# Substitutions in a minibinder against a Kiloniella Rap1a domain protein

The starting design was an 85-residue minibinder that laid its second helix against the target, a Rap1a immunity protein domain-containing protein from Kiloniella.

Target sequence: MIKKFVIIVTFMLLGTSYSSAFPTQGDLIYDTCKSGKQVAERVYLKDELLTMPGNFLAAKKGIYCAGYIMAAEDDLREKGIICLPPHSSKASINAVIDYFEKHPELQKENARVAVDAAIKAKFPCP

Starting design: MEVFSFREMFEDIKKHIDDKEDLELLIELVILAIFFLGDDDDDDDFDIIIEVKDKNGNEYVYRVRAKNSRAAFEELQSIRDEVLS

Modelled complex:
């Protein structure tokens, strides 16, 4: 009998039951990037002091967005698909946000579809 | 105004903020600002002004120089790991 497996699988699913685990969908990246941008702009450009926990969650979302985009850039650079000059993370993140707004249908696709397209448009090789 | 590294800033601010969750939030907000507001398109360093207000209303202001967003992120992640260990 596999009763032991049923208990272990249930525990593992509960421990990994984040809805964004597989596959990373475009709307998750768009939403996390927008959330991070809004908090950063409120905190540092509008001089608003924001309190936990809403700021904590939004900051973690924004850092996830930045990390996802940096990993995509590193992958595309390693494959020789893009040519990276010195550039700001702000520029890359805004390019991704703008691309999702221009192509909202991509929010239903694997996130790399829009992210890769935005980065390739921003950093083409000659 | 005196220019700090992130490590120097956090070693100083830890004298005033000892709650791990508050320190983690501060680190996360600084990382967020670097990625979303940092203007490091050139090879030059950039400075960040960080204002921290504690629960008693005391204000601490730091001018921190960062080489670029990725280097700053790596340093801040290291600091975060130390705080959470």
């Amino acid at each position: 009998m596999i009763k032991k497996f049923v208990i272990i699988v249930t525990f593992m699913l509960l421990g990994t039951s984040y809805s964004s685990a597989f596959p990373t969908q475009g709307d998750l990246i768009y939403d996390t990037c927008k959330s991070g941008k809004q908090v950063a702009e409120r905190v540092y450009l509008k001089d608003e002091l924001l309190t936990m926990p809403g700021n904590f969650l939004a900051a973690k979302k924004g850092i996830y967005c930045a990390g996802y985009i940096m990993a995509a850039e590193d992958d595309l650079r390693e494959k020789g698909i893009i040519c990276l000059p010195p550039h700001s993370s702000k520029a890359s993140i805004n390019a991704v946000i703008d691309y999702f707004e221009k192509h909202p249908e991509l929010q239903k696709e694997n996130a790399r579809v829009a992210v890769d397209a935005a980065i390739k448009a921003k950093f083409p090789c000659p | 105004m005196e220019v700090f590294s992130f490590r120097e800033m956090f070693e100083d601010i830890k004298k005033h903020i000892d709650d791990k969750e508050d320190l983690e939030l501060l680190i996360e907000l600084v990382i967020l600002a670097i990625f979303f507001l940092g203007d490091d398109d050139d090879d030059d360093d950039f400075d960040i002004i960080i204002e921290v207000k504690d629960k008693n209303g005391n204000e601490y202001v730091y001018r921190v120089r960062a080489k670029n967003s990725r280097a700053a992120f790596e340093e801040l992640q290291s600091i975060r790991d130390e705080v959470l260990s």

On that helix, Leu32 and Phe36 covered the target's surface around Gly36, Ala40 and Gly62, while Ile31 met target Ile63 and Phe35 lay against Ala66, Met70 and Ser89. Binder Glu24 and Glu28 formed salt bridges with target Lys60, and Arg70, on the third helix, paired with target Glu73 and Asp74.

All structures and binding changes here were computed, and none was confirmed by measurement. Each round altered the working design, the best so far.

## Round 1: I31F, D41T, R70N

Predicted affinity after these substitutions stood below that of the starting design. The variant could not be placed reliably. Asparagine lacks the charge that paired binder Arg70 with target Glu73 and Asp74, a plausible cost, though the new ring at position 31 may also have contributed.

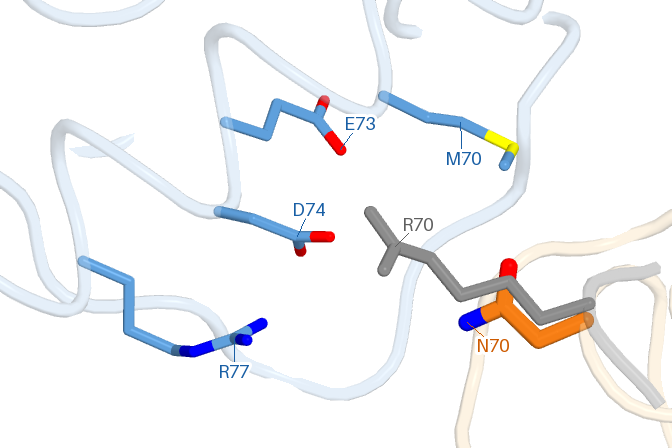
R70N overlaid on the earlier pose, with the old side chain gray, the new one orange, and target Met70, Glu73, Asp74 and Arg77 blue. Dashes in these pictures mark polar contacts in a single prediction; some don't hold up in repeat predictions, and the text doesn't count them.

## Round 2: F36I, L37S, S69K

The short version: likely much worse binding. Binder Phe36 had reached target Gly36, Gly62 and Ile93, and Leu37 had covered Ala40 and Tyr44. Shrinking both perhaps left this surface underfilled, although no dependable pose emerged.

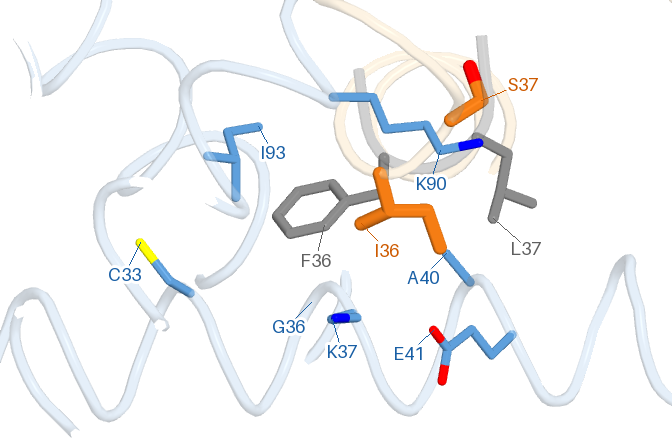
F36I and L37S on the earlier pose, near target Gly36, Ala40 and Ile93.

## Round 3: V30T, L37N, E51K

With these applied, modelled binding was enhanced. Binder Leu37 had rested on target Ala40 and Tyr44; Asn37 stayed against Ala40 and hydrogen-bonded to its backbone, which a leucine side chain cannot do. Binder Thr30 made no lasting contact, and Lys51 grazed target Leu49. The new bond may explain the gain, but the pose also shifted. All three substitutions were carried forward.

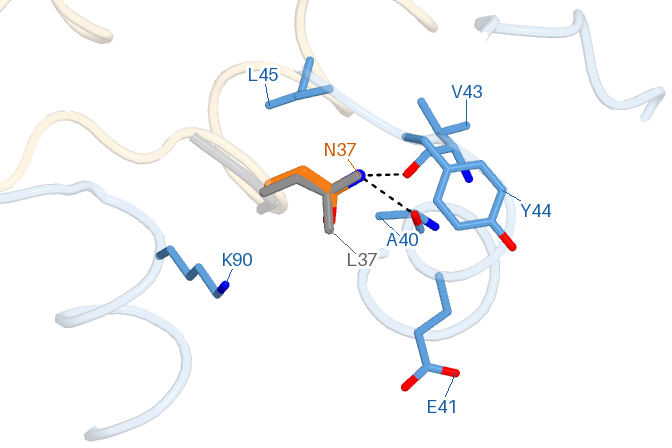
L37N beside target Ala40, Val43 and Tyr44.

## Round 4: L32V, D41P, R80Y

This change left the binder's predicted hold much looser. Binder Leu32 had covered target Gly36 and Ala59, Asp41 had hydrogen-bonded to Ser88, and Arg80 had sat near the like charge of Lys60. Proline may have disrupted the loop and its bond, but without a trustworthy pose the cause stayed open.

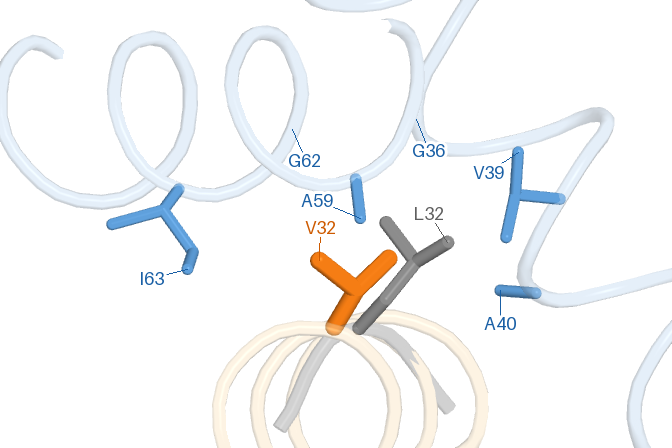
L32V among target Gly36, Val39, Ala59 and Gly62.

## Round 5: L32M, D43M

This pair was predicted to reduce affinity relative to the working design. Its placement was uncertain. Methionine at binder position 32 may have been too long for the close approach to target Gly36 and Gly62, though replacing loop residue Asp43, which had touched target Pro86, could also have mattered.

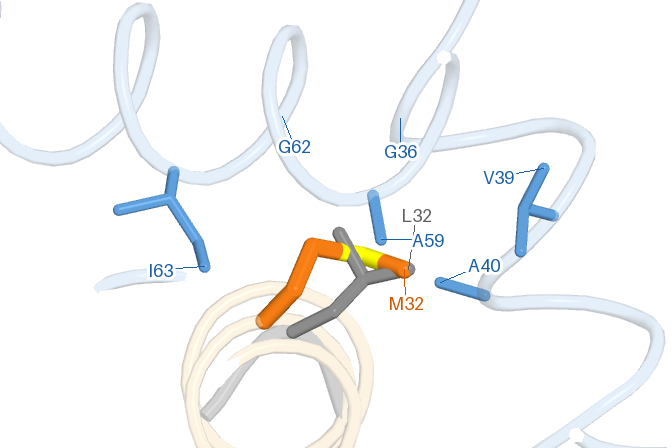
L32M facing target Gly36, Ala40 and Gly62.

## Round 6: F35R, F36L

Computed affinity after F35R and F36L fell far below that of the working design. The binder lost both rings that had spanned target Ala40, Ala66, Met70 and Ile93, and found no clear pose. A charge and a smaller side chain were probably poor replacements on this largely nonpolar surface.

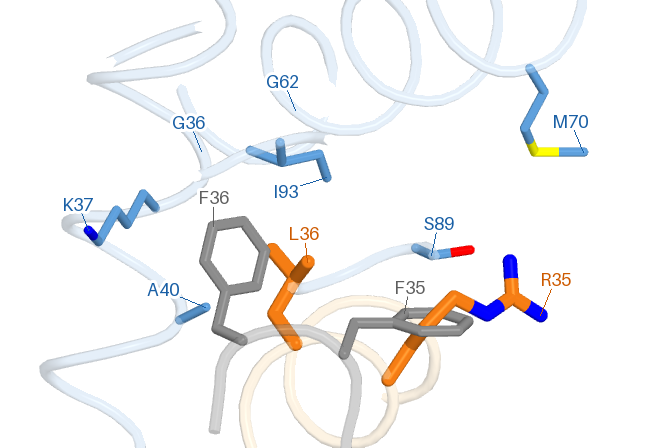
F35R and F36L with target Ala40, Met70, Ser89 and Ile93.

## Round 7: F36T, G38M, I50W

In short, much worse binding was expected. Threonine probably could not match binder Phe36's reach from target Cys33 to Ile93. Losing flexible Gly38 near target Lys90, or adding bulk to the binder's first strand, might have compounded this; the new contacts were unresolved.

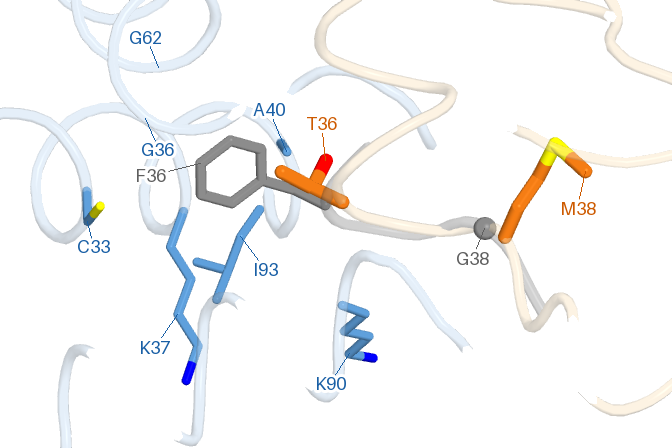
F36T and G38M near target Cys33, Lys90 and Ile93.

## Round 8: L26S, L29I

With this pair applied, predicted binding was sharply reduced. Binder Leu26 had made no stable target contact and Leu29 had only brushed target Ala59, yet the variant had no reliable placement. The contacts did not explain the loss.

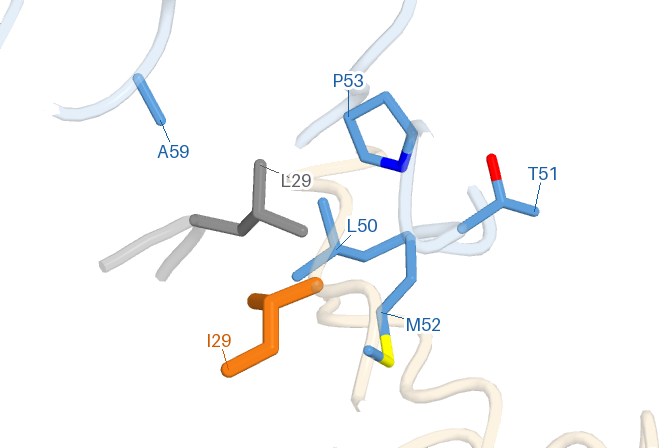
L29I on the earlier pose, near target Leu50, Met52 and Ala59.

## Round 9: L25F, L32F

The modelled effect on the binder's hold was a marked loosening. Binder Leu25 had leaned on target Phe56, and Leu32 had fitted against Gly36, Ala59 and Gly62. Such small residues let a helix approach closely, so a ring at 32 may have forced the partners apart, though no firm pose confirmed it.

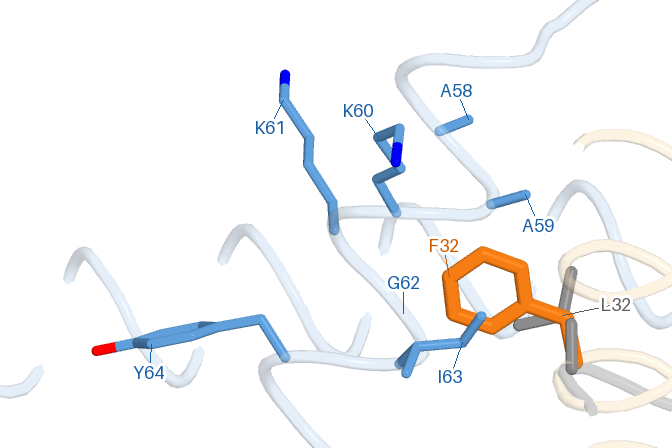
L32F on the earlier pose, against target Ala59, Gly62 and Ile63.

## Round 10: I31F, L32F

These substitutions were predicted to reduce affinity greatly. Binder Ile31 had met target Ile63, right beside the patch under Leu32, and the variant could not be positioned with confidence. A second loss involving Phe32 supported crowding as the cause, although neither round isolated it.

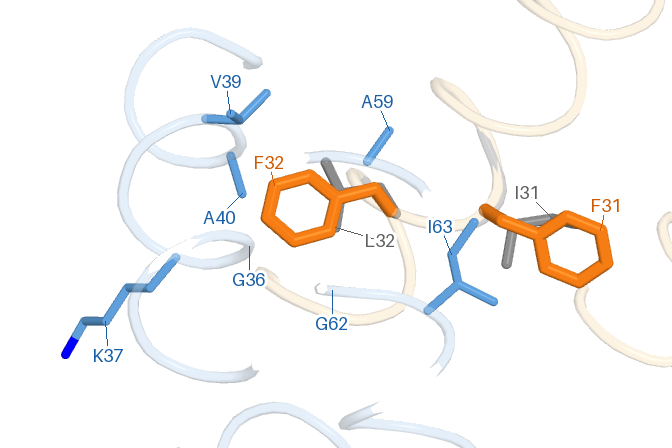
I31F and L32F on the earlier pose, beside target Val39, Gly62 and Ile63.

## Round 11: L32I, N37L

Predicted affinity after this pair stood below that of the working design. Binder Ile32 gained target Ile63 but lost Gly36 and Val39. Leu37 touched target Ala40, Tyr44 and Leu45 but gave up the hydrogen bond to Ala40. These losses apparently outweighed gains elsewhere, including a salt bridge from binder Lys51 to target Asp47.

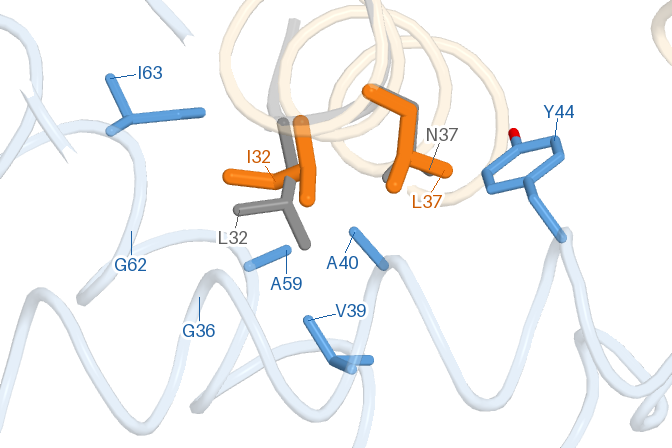
L32I and N37L with target Val39, Ala40, Tyr44 and Ile63.

## Round 12: F35K, I48L

The prediction in brief: much worse binding. Binder Phe35 had covered target Ala66 and Met70, whereas Ile48 had scarcely reached Tyr44. No convincing pose remained, but exchanging the ring for a charged chain seemed the likelier cause, echoing F35R.

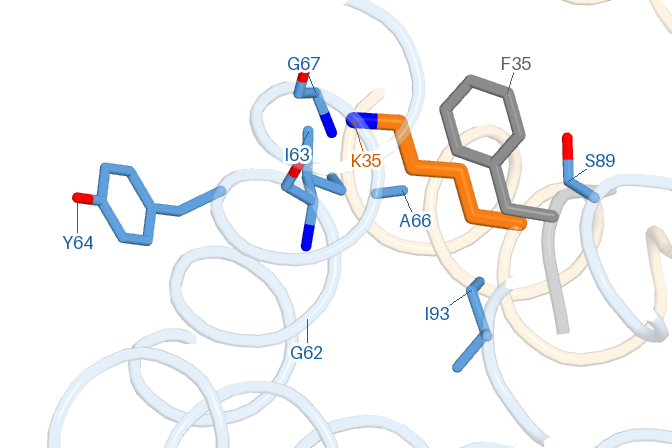
F35K on the earlier pose, near target Ala66, Ser89 and Ile93.

## Round 13: I31M, L32V

With these applied, computed binding was greatly enhanced. Binder Met31 kept the contact with target Ile63, and Val32 retained Gly36, Val39, Ala59 and Gly62 while releasing Ala40. Further along, binder Phe35 gained contact with target Ile93 and a backbone hydrogen bond to Ser89, and binder Gly38 bonded backbone to backbone with target Lys90.

The shorter valine and flexible methionine may have let the helix seat more snugly. Since L32V had also featured in round 4's loss, its companions evidently mattered. Both substitutions joined the working design.

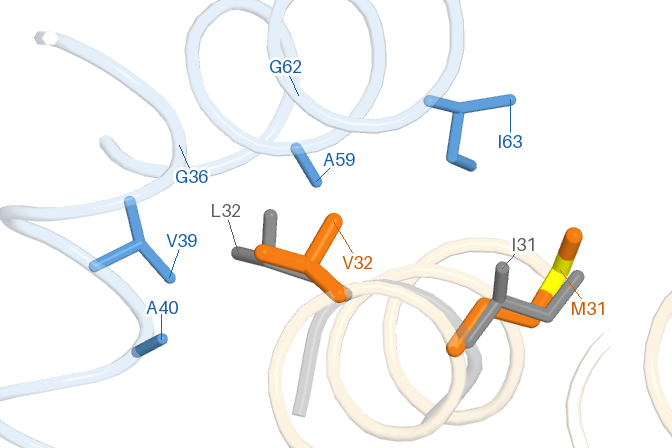
I31M and L32V against target Gly36, Val39, Gly62 and Ile63.

## Round 14: L29Y, R70I

This change made the expected hold far looser. Binder Leu29 had skimmed target Val39, Leu50 and Ala59, where tyrosine might have lacked room, and isoleucine could not replace binder Arg70's salt bridge to target Asp74. The pose was too uncertain to distinguish these explanations.

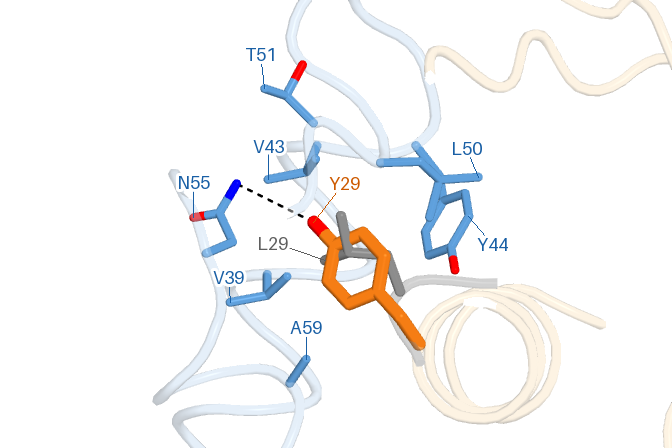
L29Y among target Val39, Leu50, Thr51 and Ala59.

## Round 15: L26F, K51A, R70A

Compared with the working design, this set was predicted to reduce affinity substantially. Binder Ala70 lost arginine's contacts with target Met70 and Asp74, and Phe35 slipped off Ser89 and Ile93. Binder Phe26 made no steady contact and Ala51 remained marginal, so removing the arginine was the most plausible cause.

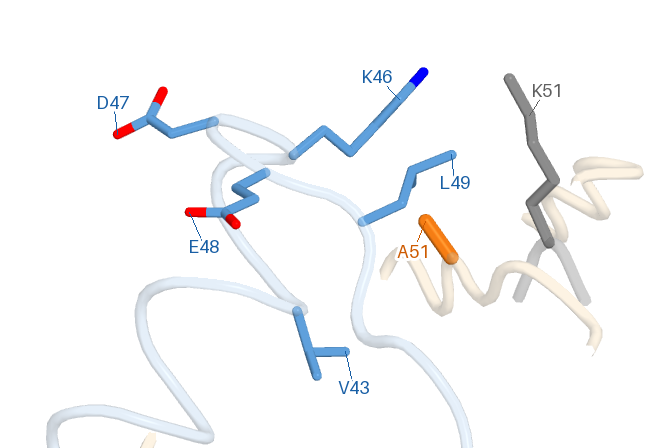
K51A near target Val43, Glu48 and Leu49.

## Round 16: L26A, D81F

Modelled affinity after this pair stood above that of the working design. Neither binder position held a steady target contact before or after, and binder Glu24 ceased resting on target Phe56. The contacts offered no explanation; an effect within the binder's own fold was possible. Both substitutions were kept.

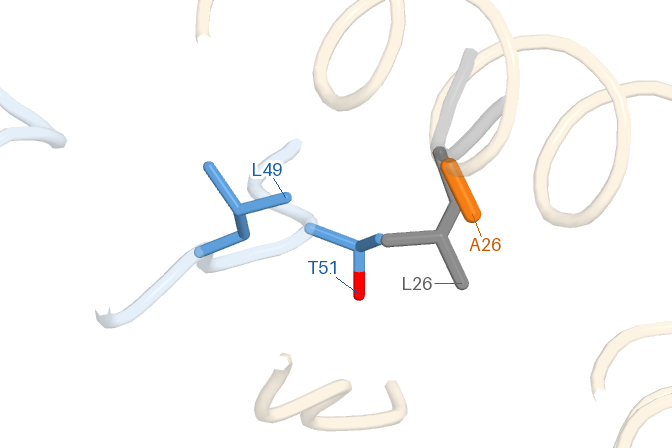
L26A with target Leu49 and Thr51.

## Round 17: E28D, L29N, F36I

The short version: likely far worse binding. No dependable pose was found. Shortening binder Glu28 may have strained its salt bridge to target Lys60, while Asn29 made a lightly touching position polar. Isoleucine again removed the Phe36 ring, whose target contacts by then included Cys33 and Cys65.

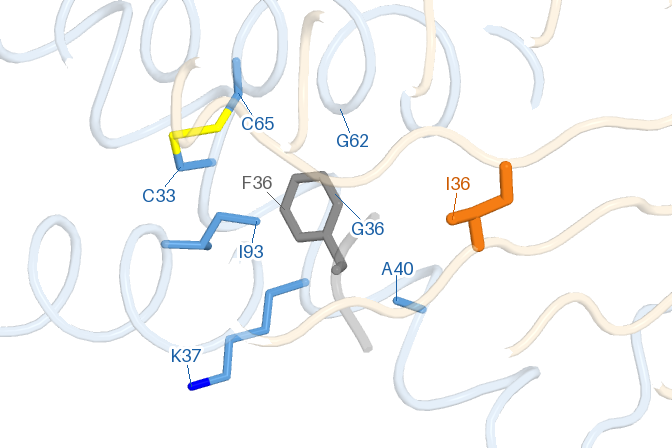
F36I on the earlier pose, near target Cys33, Gly36, Cys65 and Ile93.

## Round 18: M31V, K53D

With these applied, predicted binding was strongly reduced. Binder Val31 still touched target Ile63, and Asp53 met Leu49, but round 13's hydrogen bonds to target Ser89 and Lys90 gave way to others. Valine, shorter than methionine and branched near the backbone, may have reseated the helix, though K53D could share responsibility.

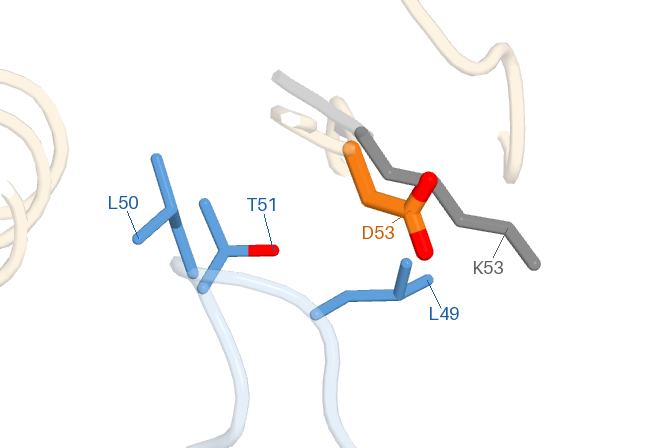
K53D beside target Leu49, Leu50 and Thr51.

## The design with L26A, V30T, I31M, L32V, L37N, E51K and D81F

The best design came from round 16 and included the substitutions from rounds 3 and 13. It was predicted to bind far better than the start, with a confidently modelled interface.

Final design: MEVFSFREMFEDIKKHIDDKEDLELAIELTMVAIFFNGDDDDDDDFDIIIKVKDKNGNEYVYRVRAKNSRAAFEELQSIRFEVLS

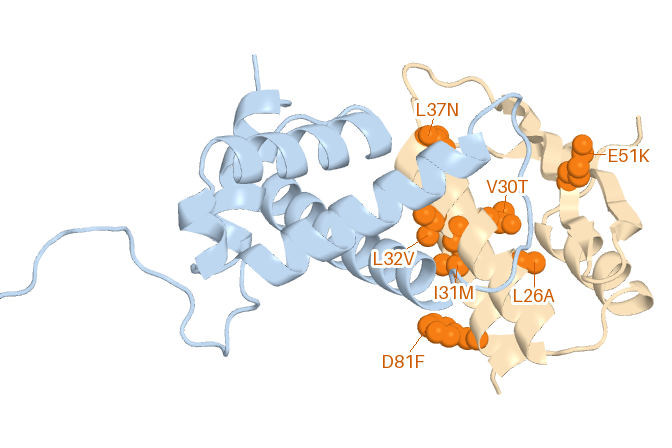
The final complex, with the target pale blue, the binder pale orange and side chains that differ from the start as orange spheres.

The predictions favored a closely fitted second helix, with phenylalanine at binder position 35 over target Ala66 and Met70, and another at 36 over Gly36, Ala40 and Gly62. Beside these, they preferred flexible Met31 paired with compact Val32, and Asn37 bonding to the target's backbone. Charged binder residues flanked this core: Glu24 and Glu28 for target Lys60, and Arg70 for target Asp74.

They argued against smaller or charged replacements for the two rings, long or aromatic side chains at 32, and removing Arg70. Binder positions 26 and 29 deserved caution despite their sparse contacts. Because every round combined substitutions, each single-position preference remained an inference.